Engineer: What is the target?

Analyst: A YybH family protein from Alteromonadaceae, possibly just one domain of it. The site combines a helical stretch, neighbouring strands and loops, with hydrophobic patches among charged residues.

Engineer: The target sequence is: MEATNMHHPVSQLLHAMHSAVNSNDIQALQTLYCDDAVLIDKPLVAPRTDLLNALEGFKAKYMPEHVVSQGDDIVVEAGDTALVISKLYVNEKHRAENTSTHVRKAIYVFRKNSDGLWQCAIDNFFGVDLVDFA

The starting binder, a nanobody, is: EVKLVESGGGLVQPGGSLRLSCAASGSTSSIIAMGWYRQTPGKQRDLVADIAFLGFTRYGDSVKGRFTISRDNTKNTVYLQMNSLKPEDTAVYYCYGETFLGTKYWGQGTQVTVSS

Co-folded model of the target and the binder:
């Protein structure tokens, strides 16, 4: 039976990804994403560089006083692939306690490389409504 | 493709109010911010207001305190309530939508004229 996955390596990596986003640590982010990682948006954009630039630009424009953090997650591992479904919290840096909390359902795919290390391959941190069925 | 349709423009006296609306249709799941820019002849479009996912808002300096942007998530529609209108607010108001990576979609524009 699947249990809470707080100790799964990809849950720790997701936490590291959010910490790097909050601190604008682009070098850390580069190590946490696959070279061929993509962001799920419309249209889908493949390059890791565009992903990191988009994250920085969006944060500066709309979230200059906010931080992101991981909530509950579920990890489903199949071979060298792990699907993570996670709550994403968005809070003000200097908020009064329990105010302005924003919650989204975010989806990530991690891939284990030939050295046995996990990296993020697909990043969807705006939730399940990123696609339209035509 | 995203289609944006504005309504609510028109002629109003100084000190008056107008409410603009913009409805989005089509591939709207990629839109993470919606709002308005305005343009007077011979000038670039200037931000008036927008609202992003989770309710984050931005306002142009000249409209802070007078204009309010809001969103009806159930209708993919944003509203701009414009109060205490001045002749300087006369412009074409364009609805826009923006994706996470910065791609923008624009409406056709609606004229707002503030004059006696």
């Amino acid at each position: 039976m699947e249990a809470t996955n707080m100790h799964h390596p990809v849950s720790q990596l997701l936490h590291a990804m959010h910490s790097a986003v909050n601190s604008n640590d682009i070098q850390a982010l580069q190590t946490l994403y696959c070279d061929d990682a993509v962001l799920i948006d419309k249209p889908l954009v493949a390059p890791r560089t565009d992903l990191l630039n988009a994250l920085e630009g969006f944060k500066a424009k709309y979230m200059p006083e906010h931080v992101v953090s991981q909530g509950d997650d579920i990890v489903v591992e199949a071979g060298d692939t792990a699907l993570v479904i996670s709550k994403l919290y968005v809070n003000e840096k200097h908020r009064a306690e329990n105010t302005s909390t924003h919650v989204r359902k975010a989806i990530y795919v991690f891939r284990k490389n030939s050295d046995g290390l996990w990296q993020c391959a697909i990043d969807n941190f705006f939730g399940v409504d990123l696609v339209d069925f035509a | 493709e995203v289609k944006l349709v504005e309504s609510g423009g028109g002629l109003v006296q100084p000190g008056g109010s107008l409410r603009l609306s913009c409805a989005a249709s089509g591939s709207t799941s990629s839109i993470i911010a919606m709002g308005w820019y305005r343009q007077t002849p011979g000038k670039q479009r200037d931000l008036v207001a927008d609202i992003a996912f989770l309710g984050f808002t931005r306002y142009g300096d000249s409209v802070k305190g007078r204009f309010t942007i809001s969103r009806d998530n159930t209708k993919n529609t944003v509203y701009l309530q414009m109060n205490s209108l001045k002749p300087e607010d006369t412009a074409v108001y364009y609805c826009y939508g923006e994706t996470f990576l910065g791609t923008k979609y624009w409406g056709q524009g609606t004229q707002v004229t503030v004059s006696s």

How do they meet?

Analyst: The structures and outcomes here all come from computation, and none is measured. Numbering is sequential along each chain, with no antibody scheme. The binder's CDR1 touches target Phe58, CDR2 spans target Tyr62 to His102, and CDR3 sets Phe100 into a hydrophobic patch. Each candidate is compared with the template, the best design so far.

Engineer: What happens to affinity when S27R/T103Y is introduced into the binder?

Analyst: Predicted affinity falls. Neither Ser27 in CDR1 nor Thr103 in CDR3 holds a steady target contact, and the candidate cannot be placed reliably, so contacts offer no explanation. The template stays.

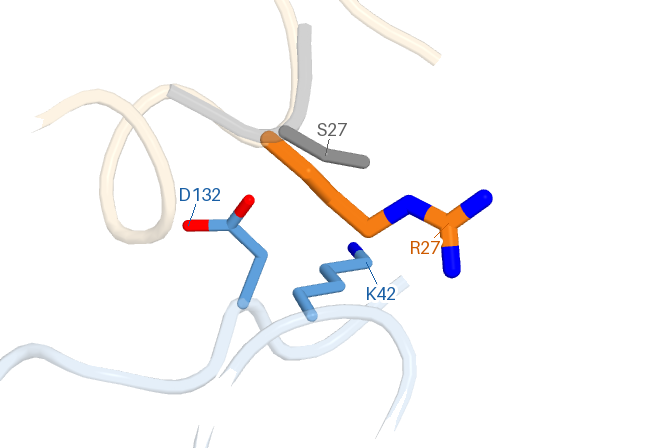
S27R overlaid on the template's pose near target Lys42 and Asp132, with the old side chain gray, the new one orange and target residues blue. In every panel, a dashed line is a polar contact in that particular model; a bond that most other predictions lack is treated as absent in the text.

Engineer: Does S27R/I32V/L54F bring about stronger binding?

Analyst: Yes, stronger binding is predicted, and this becomes the template. Arg27 grazes target Pro43, and Val32 rests on target Phe58 as isoleucine did. In CDR2, Phe54 keeps leucine's contacts with target Val90, His102 and Arg104, including a backbone hydrogen bond to His102. A ring may cover that strand surface better, but the three mutations share the credit.

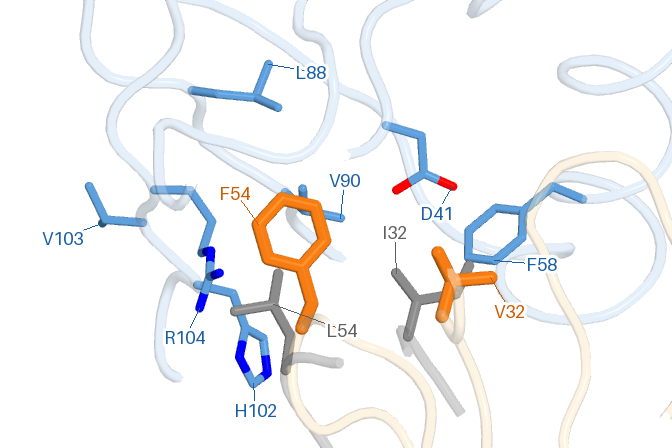
L54F and I32V with target Phe58, Val90, His102 and Arg104.

Engineer: Tell me what V32Y/F54Y does to affinity.

Analyst: It lowers predicted affinity sharply, leaving no trustworthy binding mode. Tyr32 puts a large ring where valine meets target Phe58, and Tyr54 adds a hydroxyl near target Val90. Crowding or a buried polar group could be responsible. Neither mutation is kept.

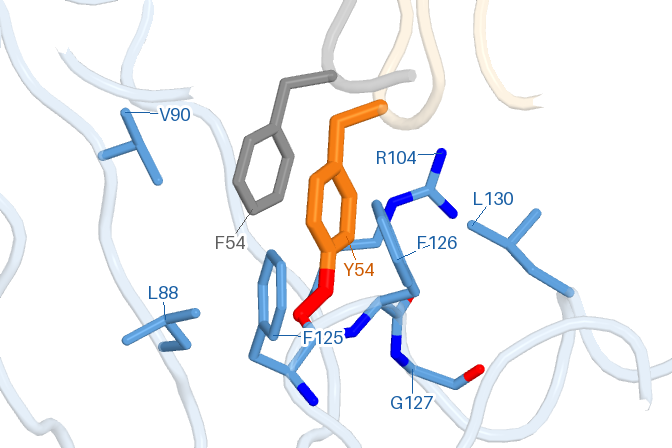
F54Y with target Leu88, Val90, Arg104 and Phe126.

Engineer: Before I put D50Y/E98F on the order sheet, does it hurt binding?

Analyst: Yes, predicted binding suffers badly, so the template stands. The binder's Asp50 only brushes target Tyr62, but its Glu98 hydrogen-bonds to that tyrosine and forms a salt bridge with target Lys61. Phenylalanine can do neither, which may be why the candidate finds no clear placement, though Tyr50's bulk could also matter.

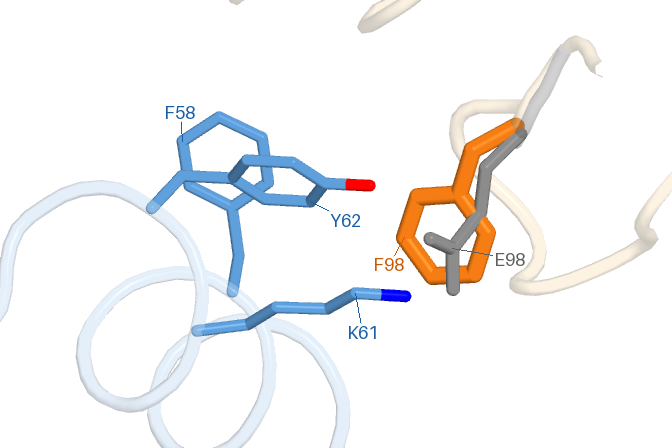
E98F overlaid on the template's pose beside target Phe58, Lys61 and Tyr62.

Engineer: Would F56G/L101N disrupt binding?

Analyst: Yes, modelled binding is disrupted, and we keep the template. The binder's Phe56 lies against target Met63, His66, Val90 and His102, and its Leu101 against target Ala46. The new arrangement is uncertain, but glycine removes the ring and asparagine is polar, so lost hydrophobic packing is a plausible cause.

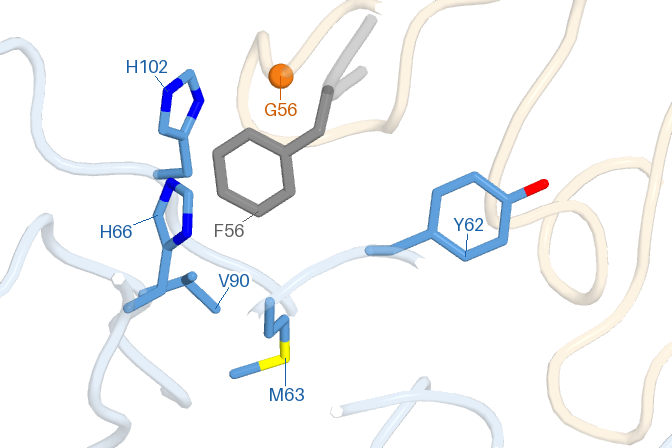
F56G with target Met63, His66, Val90 and His102.

Engineer: Explain what S30R/R58Y does to binding.

Analyst: It impairs predicted binding and is dropped. The binder's Ser30 skims target Asp41 and Lys42, while its Arg58 leans on target Lys61 and Tyr62. Tyrosine would remove the like-charge pairing with Lys61, but Arg30 could create another with Lys42. With no dependable structure, that remains conjecture.

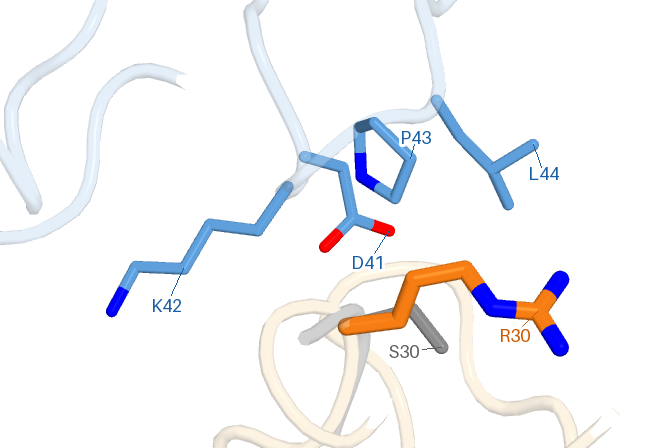
S30R with target Asp41, Lys42 and Pro43.

Engineer: What happens to affinity with R27Y/E98R?

Analyst: Predicted affinity falls steeply, and the template is unchanged. Arg27 has only its light touch on target Pro43 to lose, whereas Arg98 swaps the salt-bridge partner of target Lys61 for a positive charge. The pose is unresolved, but both replacements of Glu98 accompany large losses, suggesting that the acid matters.

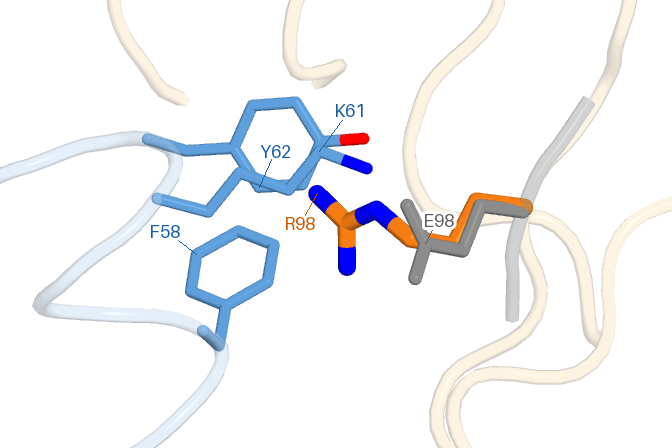
E98R overlaid on the template's pose beside target Phe58, Lys61 and Tyr62.

Engineer: Does T99S/T103Y strengthen binding?

Analyst: Yes, the prediction is stronger binding, making this the template. Neither CDR3 threonine has a steady contact, but Ser99 hydrogen-bonds to target Asp41 and Tyr103 lies against target Lys42, where a ring suits the long side chain. The binder's CDR1 also gains contacts with target Arg104, Val128 and Leu130, while its Phe54 loses Arg104 and the His102 hydrogen bond, and its Phe56 loses Met63. T103Y also appears in the weaker first candidate, so its value may depend on its neighbours.

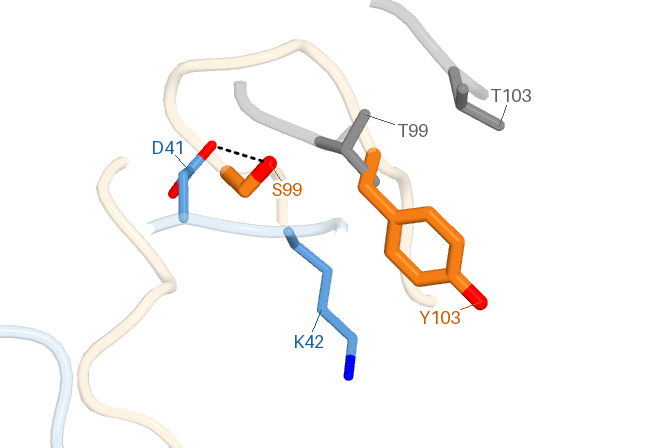
T99S and T103Y with target Asp41 and Lys42.

Engineer: Tell me what S29L/F100L/L101K does to affinity.

Analyst: It greatly lowers predicted affinity, and none of it carries forward. The binder's Ser29 hydrogen-bonds to target Arg104 and Asp129. Its Phe100 nestles among target Leu39, Leu51, Ala54, Leu55, Phe58, Phe125 and Phe126, and its Leu101 meets target Leu39, Asp41 and Asp50. No reliable complex emerges. Leucine may underfill Phe100's pocket, and lysine may suit Leu39 poorly despite the nearby acids.

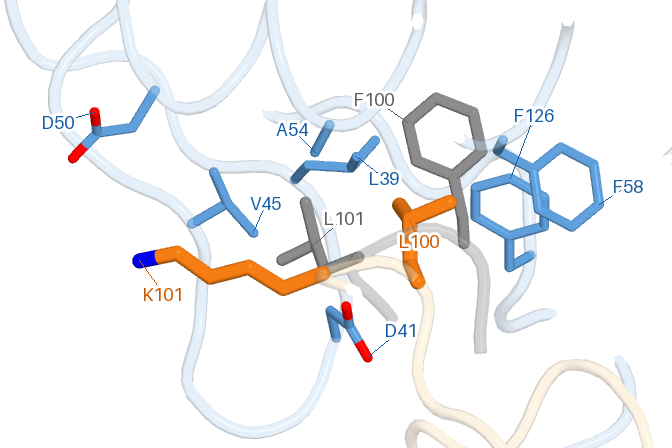
F100L and L101K with target Leu39, Asp41, Asp50, Phe58 and Phe126.

Engineer: Before I order R27S/F54L, does it hurt binding?

Analyst: Yes, modelled binding suffers heavily and the placement becomes doubtful, so the template stays. Arg27 now hydrogen-bonds to the backbone of target Leu130, and Phe54 contacts target Phe58, Tyr62, Met63, His66 and Val90. Both mutations restore starting residues, whose shorter side chains may reach too little in the template's present arrangement.

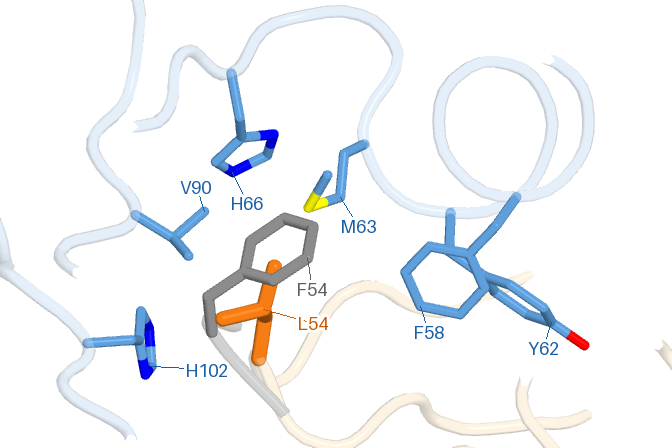
F54L with target Phe58, Tyr62, Met63, His66 and Val90.

Engineer: Would R27Y/R58T disrupt binding?

Analyst: Yes, predicted binding is severely disrupted, and both are discarded. Tyr27 touches target Asp132 but gives up arginine's hold on Leu130. Thr58 hardly reaches target Lys61 and leaves Tyr62, which the binder's Asp50 also stops packing against. Removing a charge clash apparently cannot make up for these lost contacts.

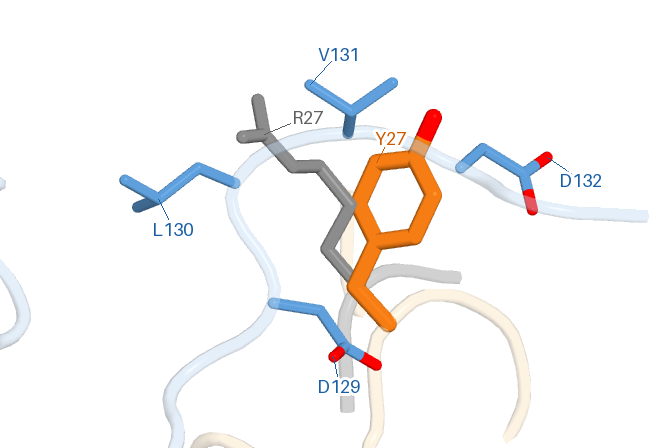
R27Y with target Asp129, Leu130, Val131 and Asp132.

Engineer: Explain what S29Q/F53W does to binding.

Analyst: It enhances predicted binding and gives us a new template. Gln29 keeps the backbone hydrogen bond to target Arg104 and rests against Asp129, though serine's bond to Asp129 and contact with Val128 go. Trp53 retains phenylalanine's packing with target Arg104 and Phe126 and adds Val90, His102 and Val103, while the backbone bond to His102 passes to the binder's Phe54. The broader ring plausibly covers the strands better, although it is not tested alone.

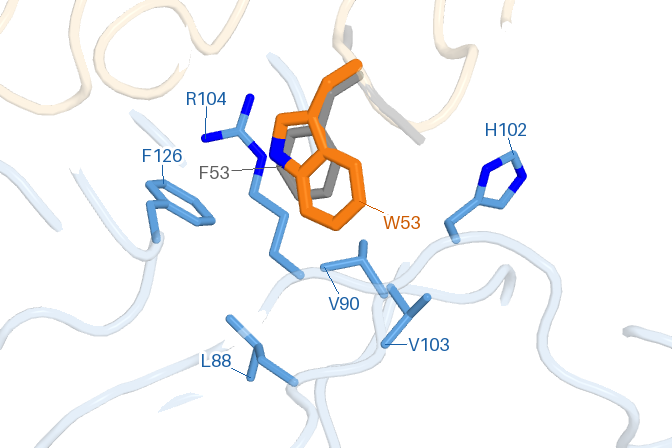
F53W with target Val90, His102, Val103, Arg104 and Phe126.

Engineer: What happens to affinity with F100G/Y103D?

Analyst: Predicted affinity plunges, with no credible docking, so we retain the template. Gly100 has no side chain for the hydrophobic pocket around target Leu55 and Phe126. Asp103 could in principle pair with target Lys42, but gives up tyrosine's packing there. The emptied pocket is the likelier cause.

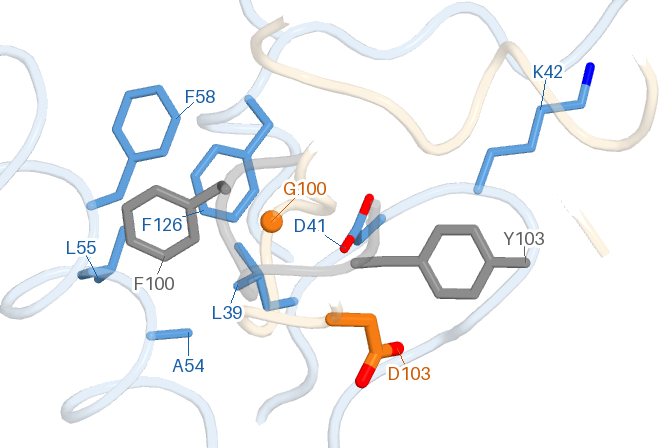
F100G and Y103D with target Leu39, Lys42, Leu55, Phe58 and Phe126.

Engineer: Does Q29S/F56V/R58L bring about stronger binding?

Analyst: No, modelled binding weakens greatly, and the template holds. Ser29 bonds to the backbone of target Asp129 but loses Arg104. Val56 keeps only His66 of phenylalanine's target partners, losing Tyr62 and Pro64, while Leu58 preserves arginine's packing with target Lys61 and Tyr62. The binder's Asp50 gains a salt bridge to Lys61 and its Ser30 meets Lys42, but its Arg27 loses the Leu130 bond, and Val32 and Trp53 leave target Phe126. Those losses seem to outweigh the gains.

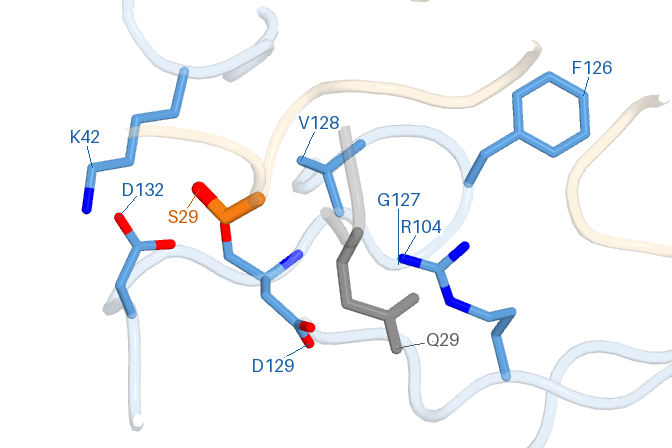
Q29S with target Arg104, Val128 and Asp129.

Engineer: Tell me what F54L/Y103W does to affinity.

Analyst: It lowers predicted affinity a great deal and is set aside. Phe54 sits among target Tyr62, Met63, His66, Val90 and His102, and Tyr103 against target Lys42. The candidate's position is unclear. Tryptophan may be too bulky, but a second large loss involving F54L suggests that the ring at 54 is useful.

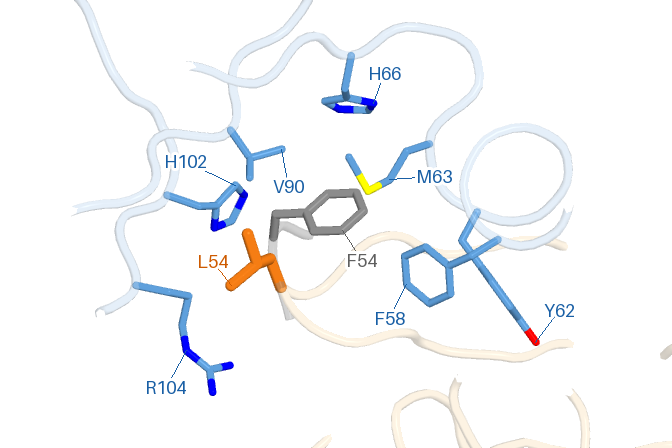
F54L with target Tyr62, Met63, His66, Val90 and His102.

Engineer: Before I order R58L/K104E, does it hurt binding?

Analyst: No, it is predicted to help, and it becomes the template. The binder's Arg58 and Lys104 both put positive charge near target Lys61. Leu58 keeps the packing with Lys61 and Tyr62 without that charge, and Glu104 makes no steady contact, so reduced repulsion is the likely reason. This hints that the earlier loss involving R58L comes from its companion mutations.

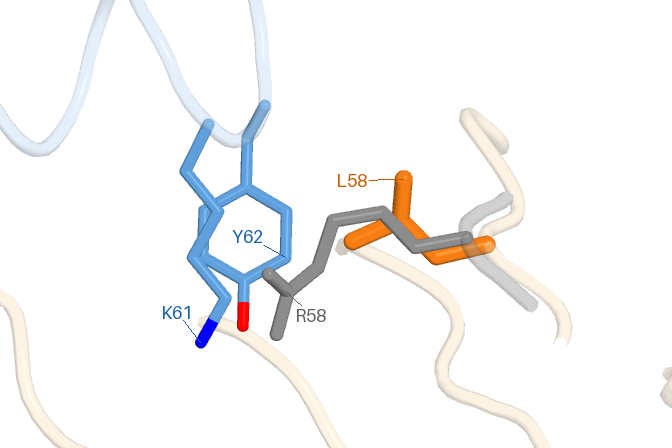
R58L with target Lys61 and Tyr62.

Engineer: Would G26L/V32L/W53Y disrupt binding?

Analyst: Yes, predicted binding is badly disrupted, leaving the template in place. Leu26 loses glycine's faint contact with target Asp129 and Asp132, while Leu32 meets target Phe58 and Phe126 as valine does. Tyr53 keeps only Arg104 of tryptophan's target partners. The binder's Arg27 also leaves Asp129 and Val131, and its Gln29 leaves Val128. Thinner coverage of both the strands and the loop probably explains it.

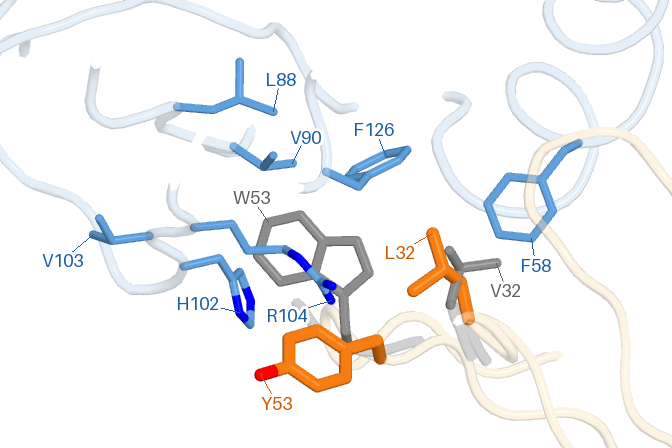
W53Y and V32L with target Phe58, Val90, His102, Arg104 and Phe126.

Engineer: Explain what R27K/D50Y does to binding.

Analyst: It strongly impairs predicted binding, with no settled pose, and is not kept. Arg27 lies along target Asp129, Val131 and Asp132, and lysine keeps its charge but lacks the broad, flat tip. The binder's Asp50 hydrogen-bonds to target Tyr62. Both candidates with Tyr50 fare very poorly, so a ring may not fit there.

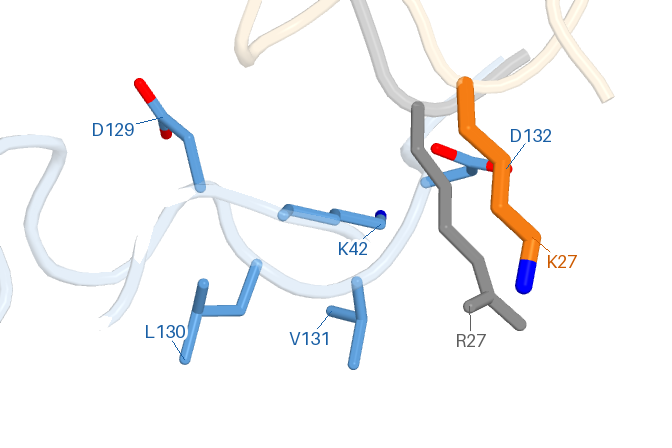
R27K with target Asp129, Val131 and Asp132.

Engineer: Which design is best overall?

Analyst: The template carrying S27R/S29Q/I32V/F53W/L54F/R58L/T99S/T103Y/K104E. Its predicted binding is far better than the starting design's, though the modelled interface is only moderately confident.

Its sequence is: EVKLVESGGGLVQPGGSLRLSCAASGRTQSIVAMGWYRQTPGKQRDLVADIAWFGFTLYGDSVKGRFTISRDNTKNTVYLQMNSLKPEDTAVYYCYGESFLGYEYWGQGTQVTVSS

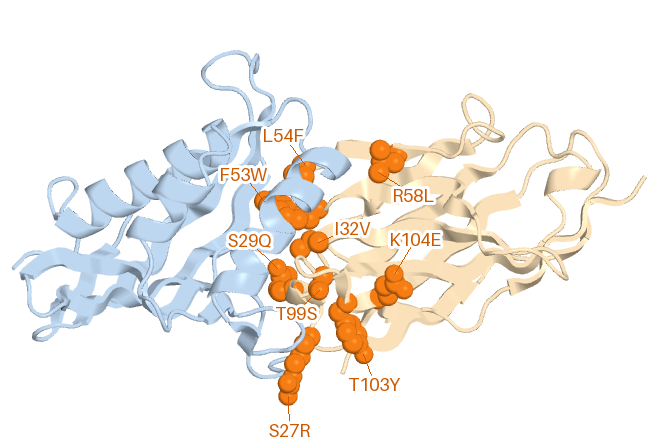
The final complex, with the target pale blue, the binder pale orange and side chains that differ from the start as orange spheres.

Engineer: What does this target want from a binder?

Analyst: The predictions favor aromatic side chains on its hydrophobic surfaces: the binder's Phe100 in the pocket around target Leu55 and Phe126, Trp53 across the strands, and Phe54 and Phe56 around target Tyr62 and His66. Valine at binder 32 and leucine at 101 supply neighbouring packing.

Near target Lys61 and Tyr62, they favor acids at binder 50 and 98, leucine at 58 and no positive charge at 104. At the edges, the binder's Ser99 and Tyr103 suit target Asp41 and Lys42, while its Arg27 and Gln29 follow the loop around target Asp129.

They argue against shrinking the aromatic anchors, putting rings at binder 32, 50 or 98, and adding positive charge near target Lys61. Since every candidate combines mutations, each single-position preference remains an inference.